# Minibinder design review: AA9 family lytic polysaccharide monooxygenase B

The target was AA9 family lytic polysaccharide monooxygenase B, from Dikarya.

Target sequence: MFLVPLLAALSLSAPKVAAHGGVLAYSLAGTWYNGFVPYNTPTGQSTIQREWDTYNPITDPTDASISCNINGASLGSAQKSATVAAGSSVTAYWNQWPHTIGPVMVYMANCGGDCTTATTSSLEWFKINQVGLVSGTLTSGTWGMGQLVANNNSWTTSIPSSLAAGNYILRHELLAIHTSNQPQFYPECAQLIVTGGEGATPPASYLVKLPGAYSMSDPGVNIDIYSHETETNYTIPGPAVWQG

Starting binder sequence: MTKREKNAAAQLERMKGFTPEEKEDFRDYLLFMLPMKRSGKMPNGTDDDDPFDYNIEEILEFLEALEQ

The predicted pose of the binder on its target:
Amino acid sequence: MFLVPLLAALSLSAPKVAAHGGVLAYSLAGTWYNGFVPYNTPTGQSTIQREWDTYNPITDPTDASISCNINGASLGSAQKSATVAAGSSVTAYWNQWPHTIGPVMVYMANCGGDCTTATTSSLEWFKINQVGLVSGTLTSGTWGMGQLVANNNSWTTSIPSSLAAGNYILRHELLAIHTSNQPQFYPECAQLIVTGGEGATPPASYLVKLPGAYSMSDPGVNIDIYSHETETNYTIPGPAVWQG
Amino acid sequence: MTKREKNAAAQLERMKGFTPEEKEDFRDYLLFMLPMKRSGKMPNGTDDDDPFDYNIEEILEFLEALEQ
Repeated sequence: MFLVPLLAALSLSAPKVAAHGGVLAYSLAGTWYNGFVPYNTPTGQSTIQREWDTYNPITDPTDASISCNINGASLGSAQKSATVAAGSSVTAYWNQWPHTIGPVMVYMANCGGDCTTATTSSLEWFKINQVGLVSGTLTSGTWGMGQLVANNNSWTTSIPSSLAAGNYILRHELLAIHTSNQPQFYPECAQLIVTGGEGATPPASYLVKLPGAYSMSDPGVNIDIYSHETETNYTIPGPAVWQG
Repeated sequence: MTKREKNAAAQLERMKGFTPEEKEDFRDYLLFMLPMKRSGKMPNGTDDDDPFDYNIEEILEFLEALEQ
């Protein structure tokens, strides 16, 4: 008589998906760059990404940290910059992104010198790319953030090919608006040395401060999409995109 | 001990001090890195002088430590 041992089926819980997040890596002109690892404060990290402390969003559009996130300072002597040509493709990669409702925005700012010593709230920022509501309604339409999720949690754009060579910060920002009148800003910054280009700089009308450009009086920031279920129009906050 | 072995041991020690939120976020970070390295999209821990440039074996070790 052969006793077969009873195999108990192990019930495995699905792994928790983070409720928040940010940019964890870049591919710039086909070269990979690791981002800063949040929650591991800057002990020994050496990245092109400026420090950011938390997956948690900034919820005040006037927050002093809105430009490069909480503790968005340089890593000092450990801070790197990536050298890329104007016109190069840049791709940012997020963690498994949990939100699909809201715009994607990409900014740059000229550091006026070494970006490592720049105070990001003092810089003048311009947009190079954005996508808001692509089609449909505020509650059930296709958003830039939904397209980001569908594209393996990534976003690709180009550095303007005309942009003057120099030292810049590249800022990716997601603005999640799925909670009524409670915006969630997710900014992260990387340092670039842009080469080549054609010497163009954005006119003053394209330049903003961060903080400065956003407020709770902006219809794209302080919004209750559920009170506007049939609305098909969304005004992305901040300046117009500078095409170069 | 190699630099990689010292770096991995240091990370395991830091993880003992993580809050539940920090463990969840670090696990999410590792789950981002793992498939990117397996597919070859991301380099597999090629800079021994970067204490955070983990390879696949190290990532799996950290994930196991988080799951108990």

Every complex described here was modelled, and every binding outcome was predicted from those models rather than measured.

## The rim near target N40 and S46

The first variant, Q11E with D50L, was predicted to bind more weakly than the starting design. Binder position 11, in helix 1, only grazed target N40 before and after, and loop position 50 likewise stayed at the edge of target S46. Elsewhere, binder R14 gained a hydrogen bond to target N40 and binder K41 met target W32, while binder M36 left target Y93. These mixed changes did not explain the loss, and the starting design remained the incumbent.

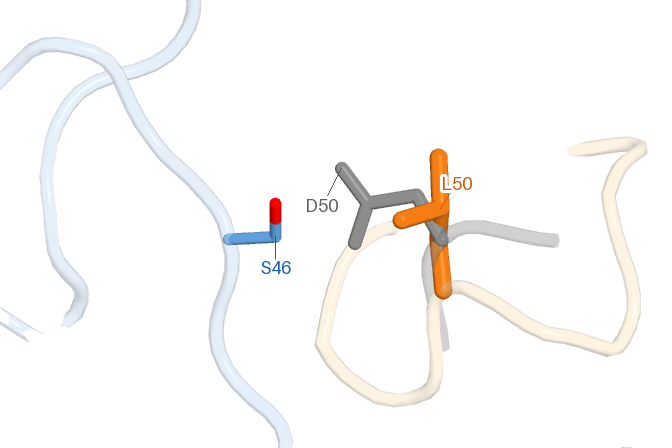
D50L beside target S46, with the old side chain in gray, the new one in orange and the target in blue. Dashes in these pictures mark polar contacts in a single prediction; the description keeps to bonds found in a majority of the models.

## Helix 2 against target L24, Y55 and Y93

F18H with F32L gave a large predicted loss. In the incumbent, loop residue F18 had merely brushed target N40, whereas F32, in helix 2, lay against target L24, A25, Y93 and W94. The variant could not be placed reliably on the target. Leucine may have been too small for that hydrophobic patch, although F32L was not tested alone.

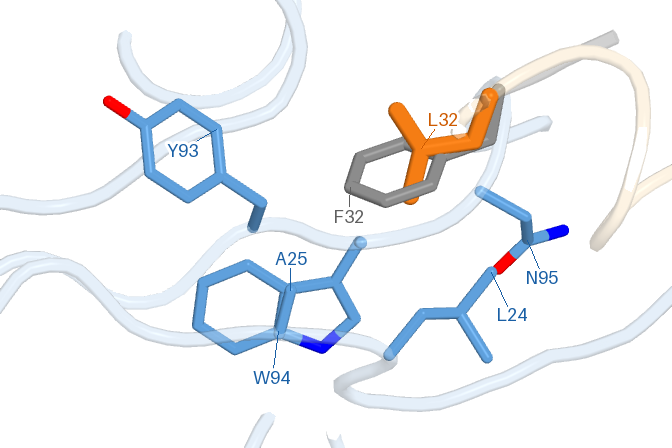
F32L with target L24, A25, Y93 and W94.

Predicted binding was also sharply reduced by D25S, D28S and F32V, all in helix 2. Binder S25 hydrogen-bonded to the backbone of target P38 in place of target Y39. Binder S28 lacked the aspartate's hydrogen bonds to target Y55 and N95. In a shifted pose, binder V32 touched target L24 and W32 but not A25, Y93 or W94. Shortening these neighbours together probably removed too much of the contact surface.

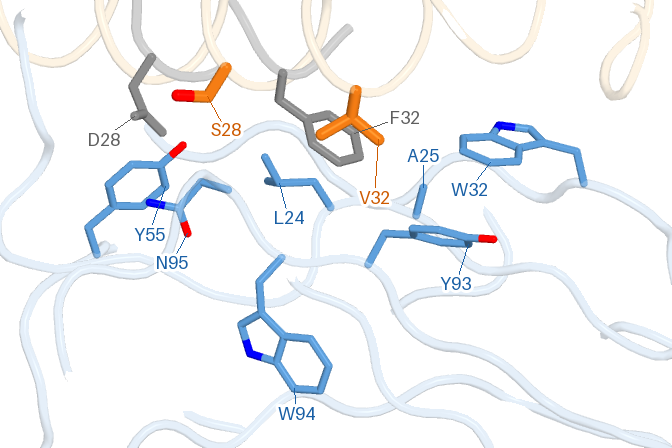
F32V and D28S among target L24, W32, Y55, Y93 and N95.

## Around target V37 and N40

With E24K and F26L, the design was far less likely to bind, by the model. Binder E24 had lightly touched target K16, and lysine there found no stable partner. Binder position 26, also in helix 2, lost its faint contact with target V37 but still grazed N40. Such small contact changes explained little, though repulsion between the lysines may have contributed.

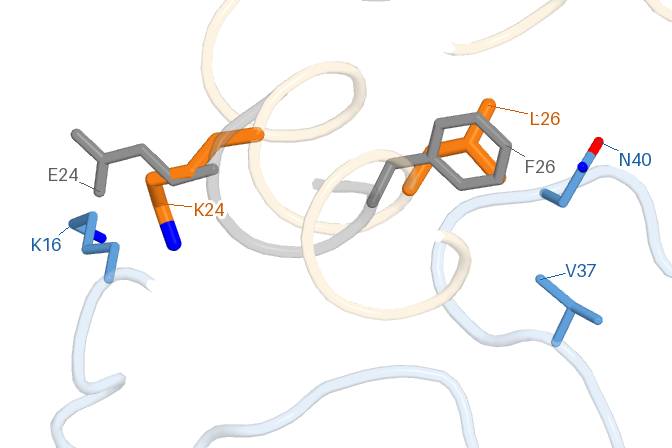
E24K and F26L near target K16, V37 and N40.

The combination of N7R, R14K and F52Y was predicted to be strongly deleterious. In helix 1, position 7 still had no lasting contact, while K14 formed a hydrogen bond to target N40. In the binder's loop, Y52 kept target N40 and Q45, exchanged G44 for V37, and hydrogen-bonded to the backbone of target T41. The contacts looked richer and did not account for the result.

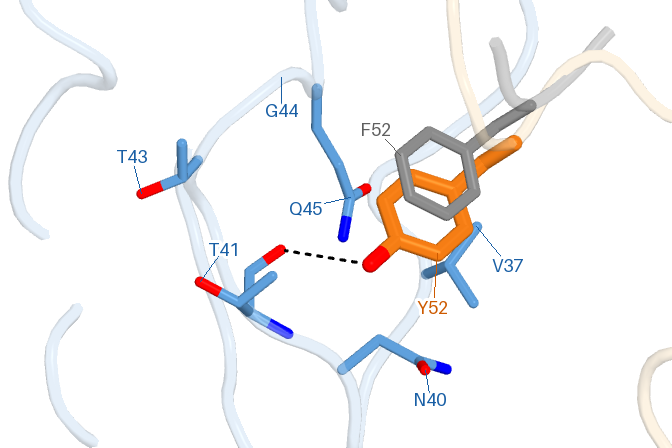
F52Y with target V37, N40, T41 and Q45.

Q11F, F18M and Y29R together reduced predicted binding. Binder positions 11 and 18 remained marginal to target N40. In helix 2, R29 preserved the tyrosine's packing against target L24 and V37 and added hydrogen bonds to the backbone of target L24 and F36. Those bonds may not have repaid the cost of putting a charge beside nonpolar side chains.

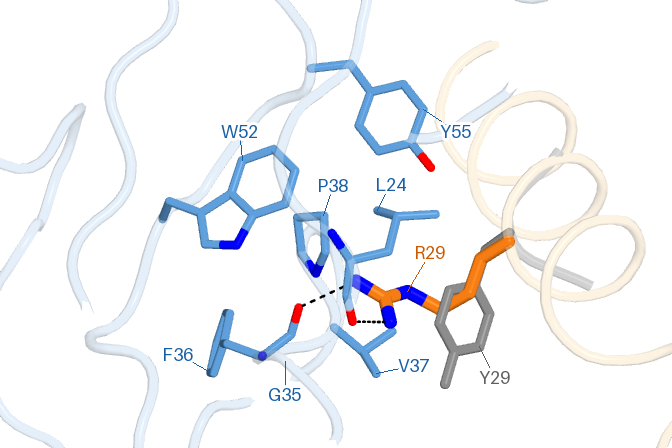
Y29R beside target L24, F36 and V37.

## Helix 2 from target Y39 to N95

E22Q, D25A and P43L were predicted to be roughly neutral. Binder Q22 added hydrogen bonds to target T41 and the backbone of Y39. Binder A25 gave up the hydrogen bond to target Y39 but nestled against P38, Y39 and Y55, and loop residue L43 lost the proline's contact with target W32. The pose moved, bringing binder F18 onto target T41 and breaking the bond from binder D28 to target N95. Gains and losses apparently cancelled, and the edits were not kept.

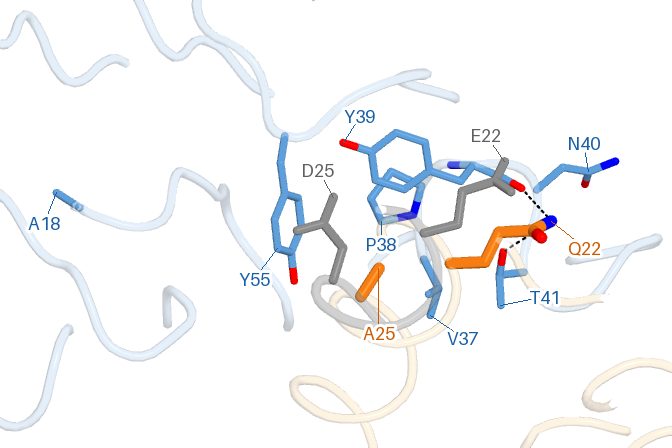
D25A and E22Q with target P38, Y39, T41 and Y55.

The variant carrying E21D, D28G and Y29K was predicted to bind much more weakly. Binder E21 had hydrogen-bonded to target N56 and binder D28 to target Y55 and N95, while binder Y29 had covered target L24 and V37. No dependable pose emerged after the edits. Glycine may have loosened the helix, and lysine, like arginine earlier, put a charge at a position facing nonpolar residues.

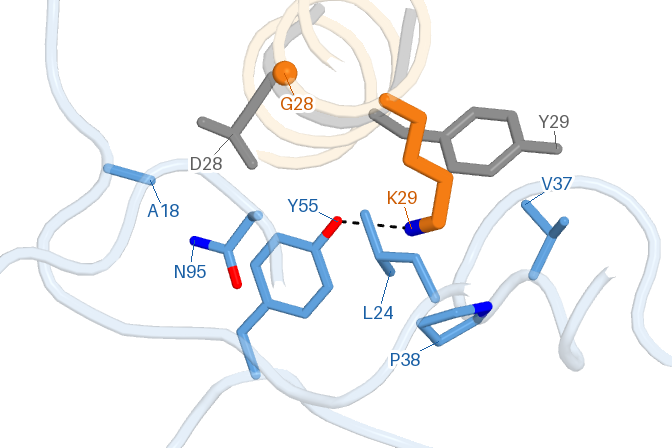
Y29K and D28G with target L24, V37, Y55 and N95.

A large predicted loss followed F32P with D50A. Binder P32 touched target N95 instead of the patch the ring had covered, and A50 lost the faint contact with target S46. Binder D28 also lost its hydrogen bond to target Y55, which bonded to the backbone of binder Y29 instead. As with leucine and valine, the missing ring was a plausible cause, and proline may also have distorted helix 2.

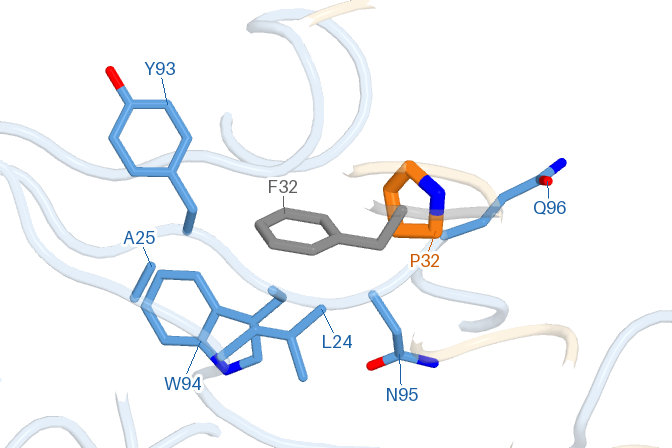
F32P near target L24, A25, Y93, W94 and N95.

## The target loop from Y39 to Q45

E24D, F26Y and F52N improved predicted binding. Where binder F26 had only skimmed the surface, Y26 packed against target Y39 and N40 and hydrogen-bonded to N40. Binder N52 lay against target V37 and Q45, and binder D24 stayed peripheral. As the pose shifted, binder Q11 bonded to the backbone of target Y39 and binder F18 settled against that residue, although binder F32 slipped off target A25 and W94. Tyrosine's ring and hydroxyl plausibly suited this partly aromatic, partly polar loop, but its effect was not isolated. All three edits were carried into the new incumbent.

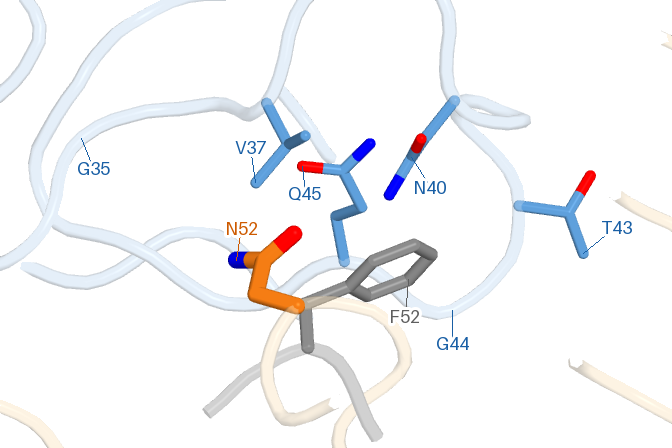
F52N with target V37, N40, G44 and Q45.

Adding E21P, E22K and K41A made binding much less likely, by the model. Proline removed the hydrogen bond that binder E21 made to target H20 in the incumbent. Binder K22 still rested on target Y39, and binder position 41 still only grazed target W32. The lost bond, a constrained backbone or the charge reversal could each have mattered.

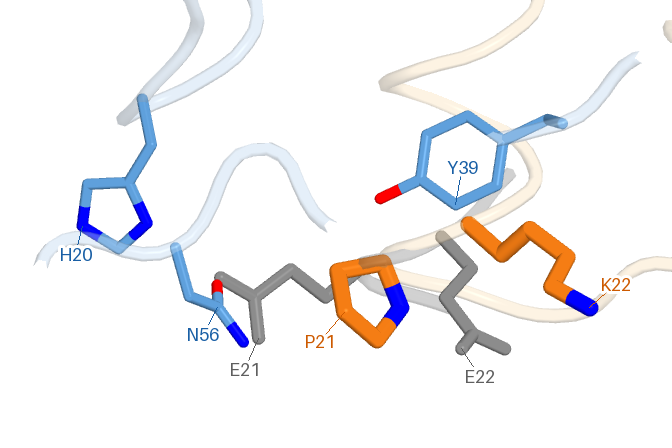
E22K and E21P near target H20, Y39 and N56.

## The strand at target W32 and N34

M33Q with M36F, both in helix 2, was predicted to be beneficial. Binder Q33 came just within reach of target N34, while F36 lost the methionine's packing on target W32 and had no steady partner. The pose changed, placing binder P43 against target W32 and Y93 and drawing binder P51 and N52 away from target G44 and Q45. The benefit may therefore have come indirectly, through repositioning. This variant became the incumbent.

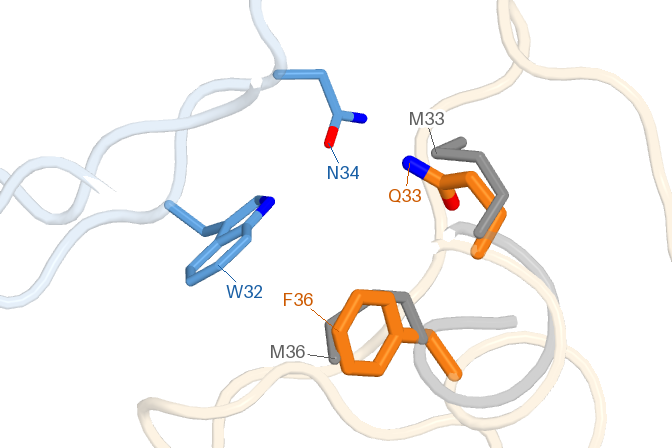
M36F and M33Q beside target W32 and N34.

## Polar contacts at target Y39, Y55 and N95

Predicted binding fell steeply with R14H and D25L. Binder H14 kept the arginine's contact with target T41 but not with N40. Binder L25 still packed against target Y39 and Y55 but could not hydrogen-bond to Y39. Bonds from binder Q11 to target T41 and from binder D50 to target N34 also disappeared. Alanine at 25 had been tolerated in an earlier combination, so leucine's bulk or the missing arginine may have mattered more than the bond to target Y39.

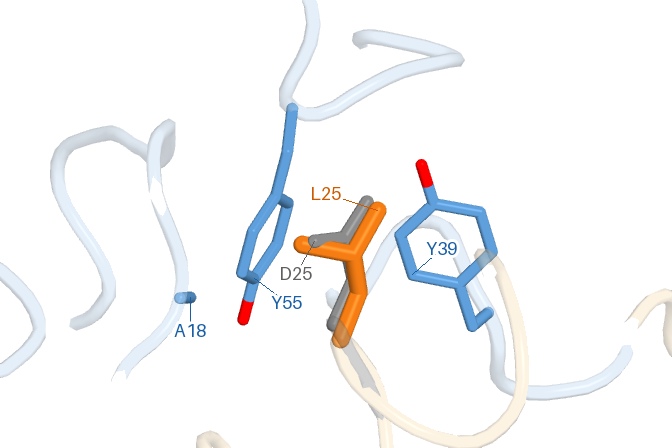
D25L with target A18, Y39 and Y55.

D24E, D28S and M42F produced a predicted gain. The restored binder E24 lay against target A18, where D24 had met target K16. Binder S28 kept the hydrogen bond to target N95 while giving up A18 and Y55, and loop residue F42 took over the methionine's packing on target W32, perhaps benefiting from ring-to-ring contact. Binder R14 also gained a bond to the backbone of target N40. D28S had earlier accompanied a large loss, which suggested that its companions or the different pose had been responsible. These edits were carried forward.

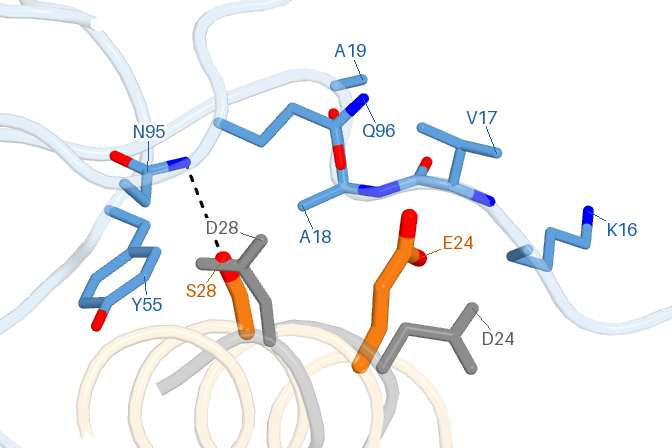
D28S and D24E among target K16, A18, Y55 and N95.

F18Y, S28F and D53S were predicted to be highly deleterious. In the incumbent, binder F18 had rested on target Y39, binder S28 had bonded to target N95, and binder D53 had scarcely reached target N34. The model found no reliable placement for the variant. Phenylalanine at 28 could not supply the serine's hydrogen bond and may have crowded the site, though the other edits could have contributed.

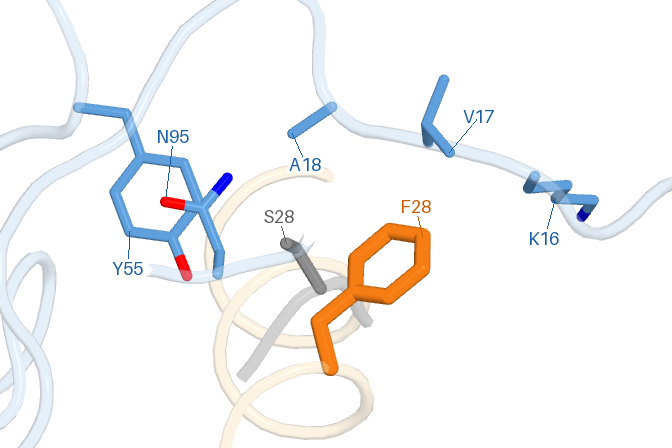
S28F near target A18, Y55 and N95.

## The whole interface

The best design was the incumbent formed by D24E, D28S and M42F. It differed from the start by F26Y, D28S, M33Q, M36F, M42F and F52N, and was predicted to bind far more tightly, with a confidently modelled interface.

Final binder sequence: MTKREKNAAAQLERMKGFTPEEKEDYRSYLLFQLPFKRSGKFPNGTDDDDPNDYNIEEILEFLEALEQ

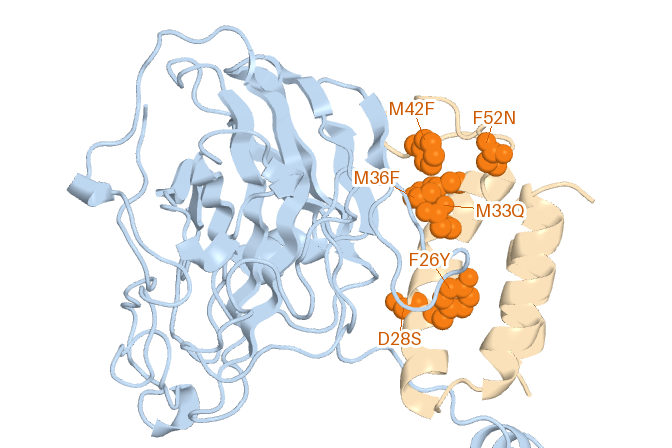
The final complex, with the target in pale blue, the binder in pale orange and side chains that differ from the start as orange spheres.

The predictions favored aromatic packing on two parts of the target, although edits always came in groups and single-position preferences remained inferences. On the target's strands, binder F32 covered L24, A25, W32, Y93 and W94, while binder F36, F42 and P43 gathered around target W32 in the final model. On the target's loop, binder F18 and Y26 lay against Y39, and binder Y29 against V37.

Around those rings, the models favored side chains able to hydrogen-bond. Binder Q11, R14, D25 and Y26 engaged target Y39 through T41, binder E21 reached target N56, and binder Q33 reached target N34. A small polar residue at binder position 28 suited target N95.

The predictions argued against variants that removed the ring at binder position 32, put a positive charge at 29, placed glycine or a bulky ring at 28, replaced R14, or introduced proline or glutamate-to-lysine reversals into helix 2. Extra hydrogen bonds alone did not ensure a predicted gain, and the favored designs kept aromatic side chains at binder positions 18, 26, 29 and 32.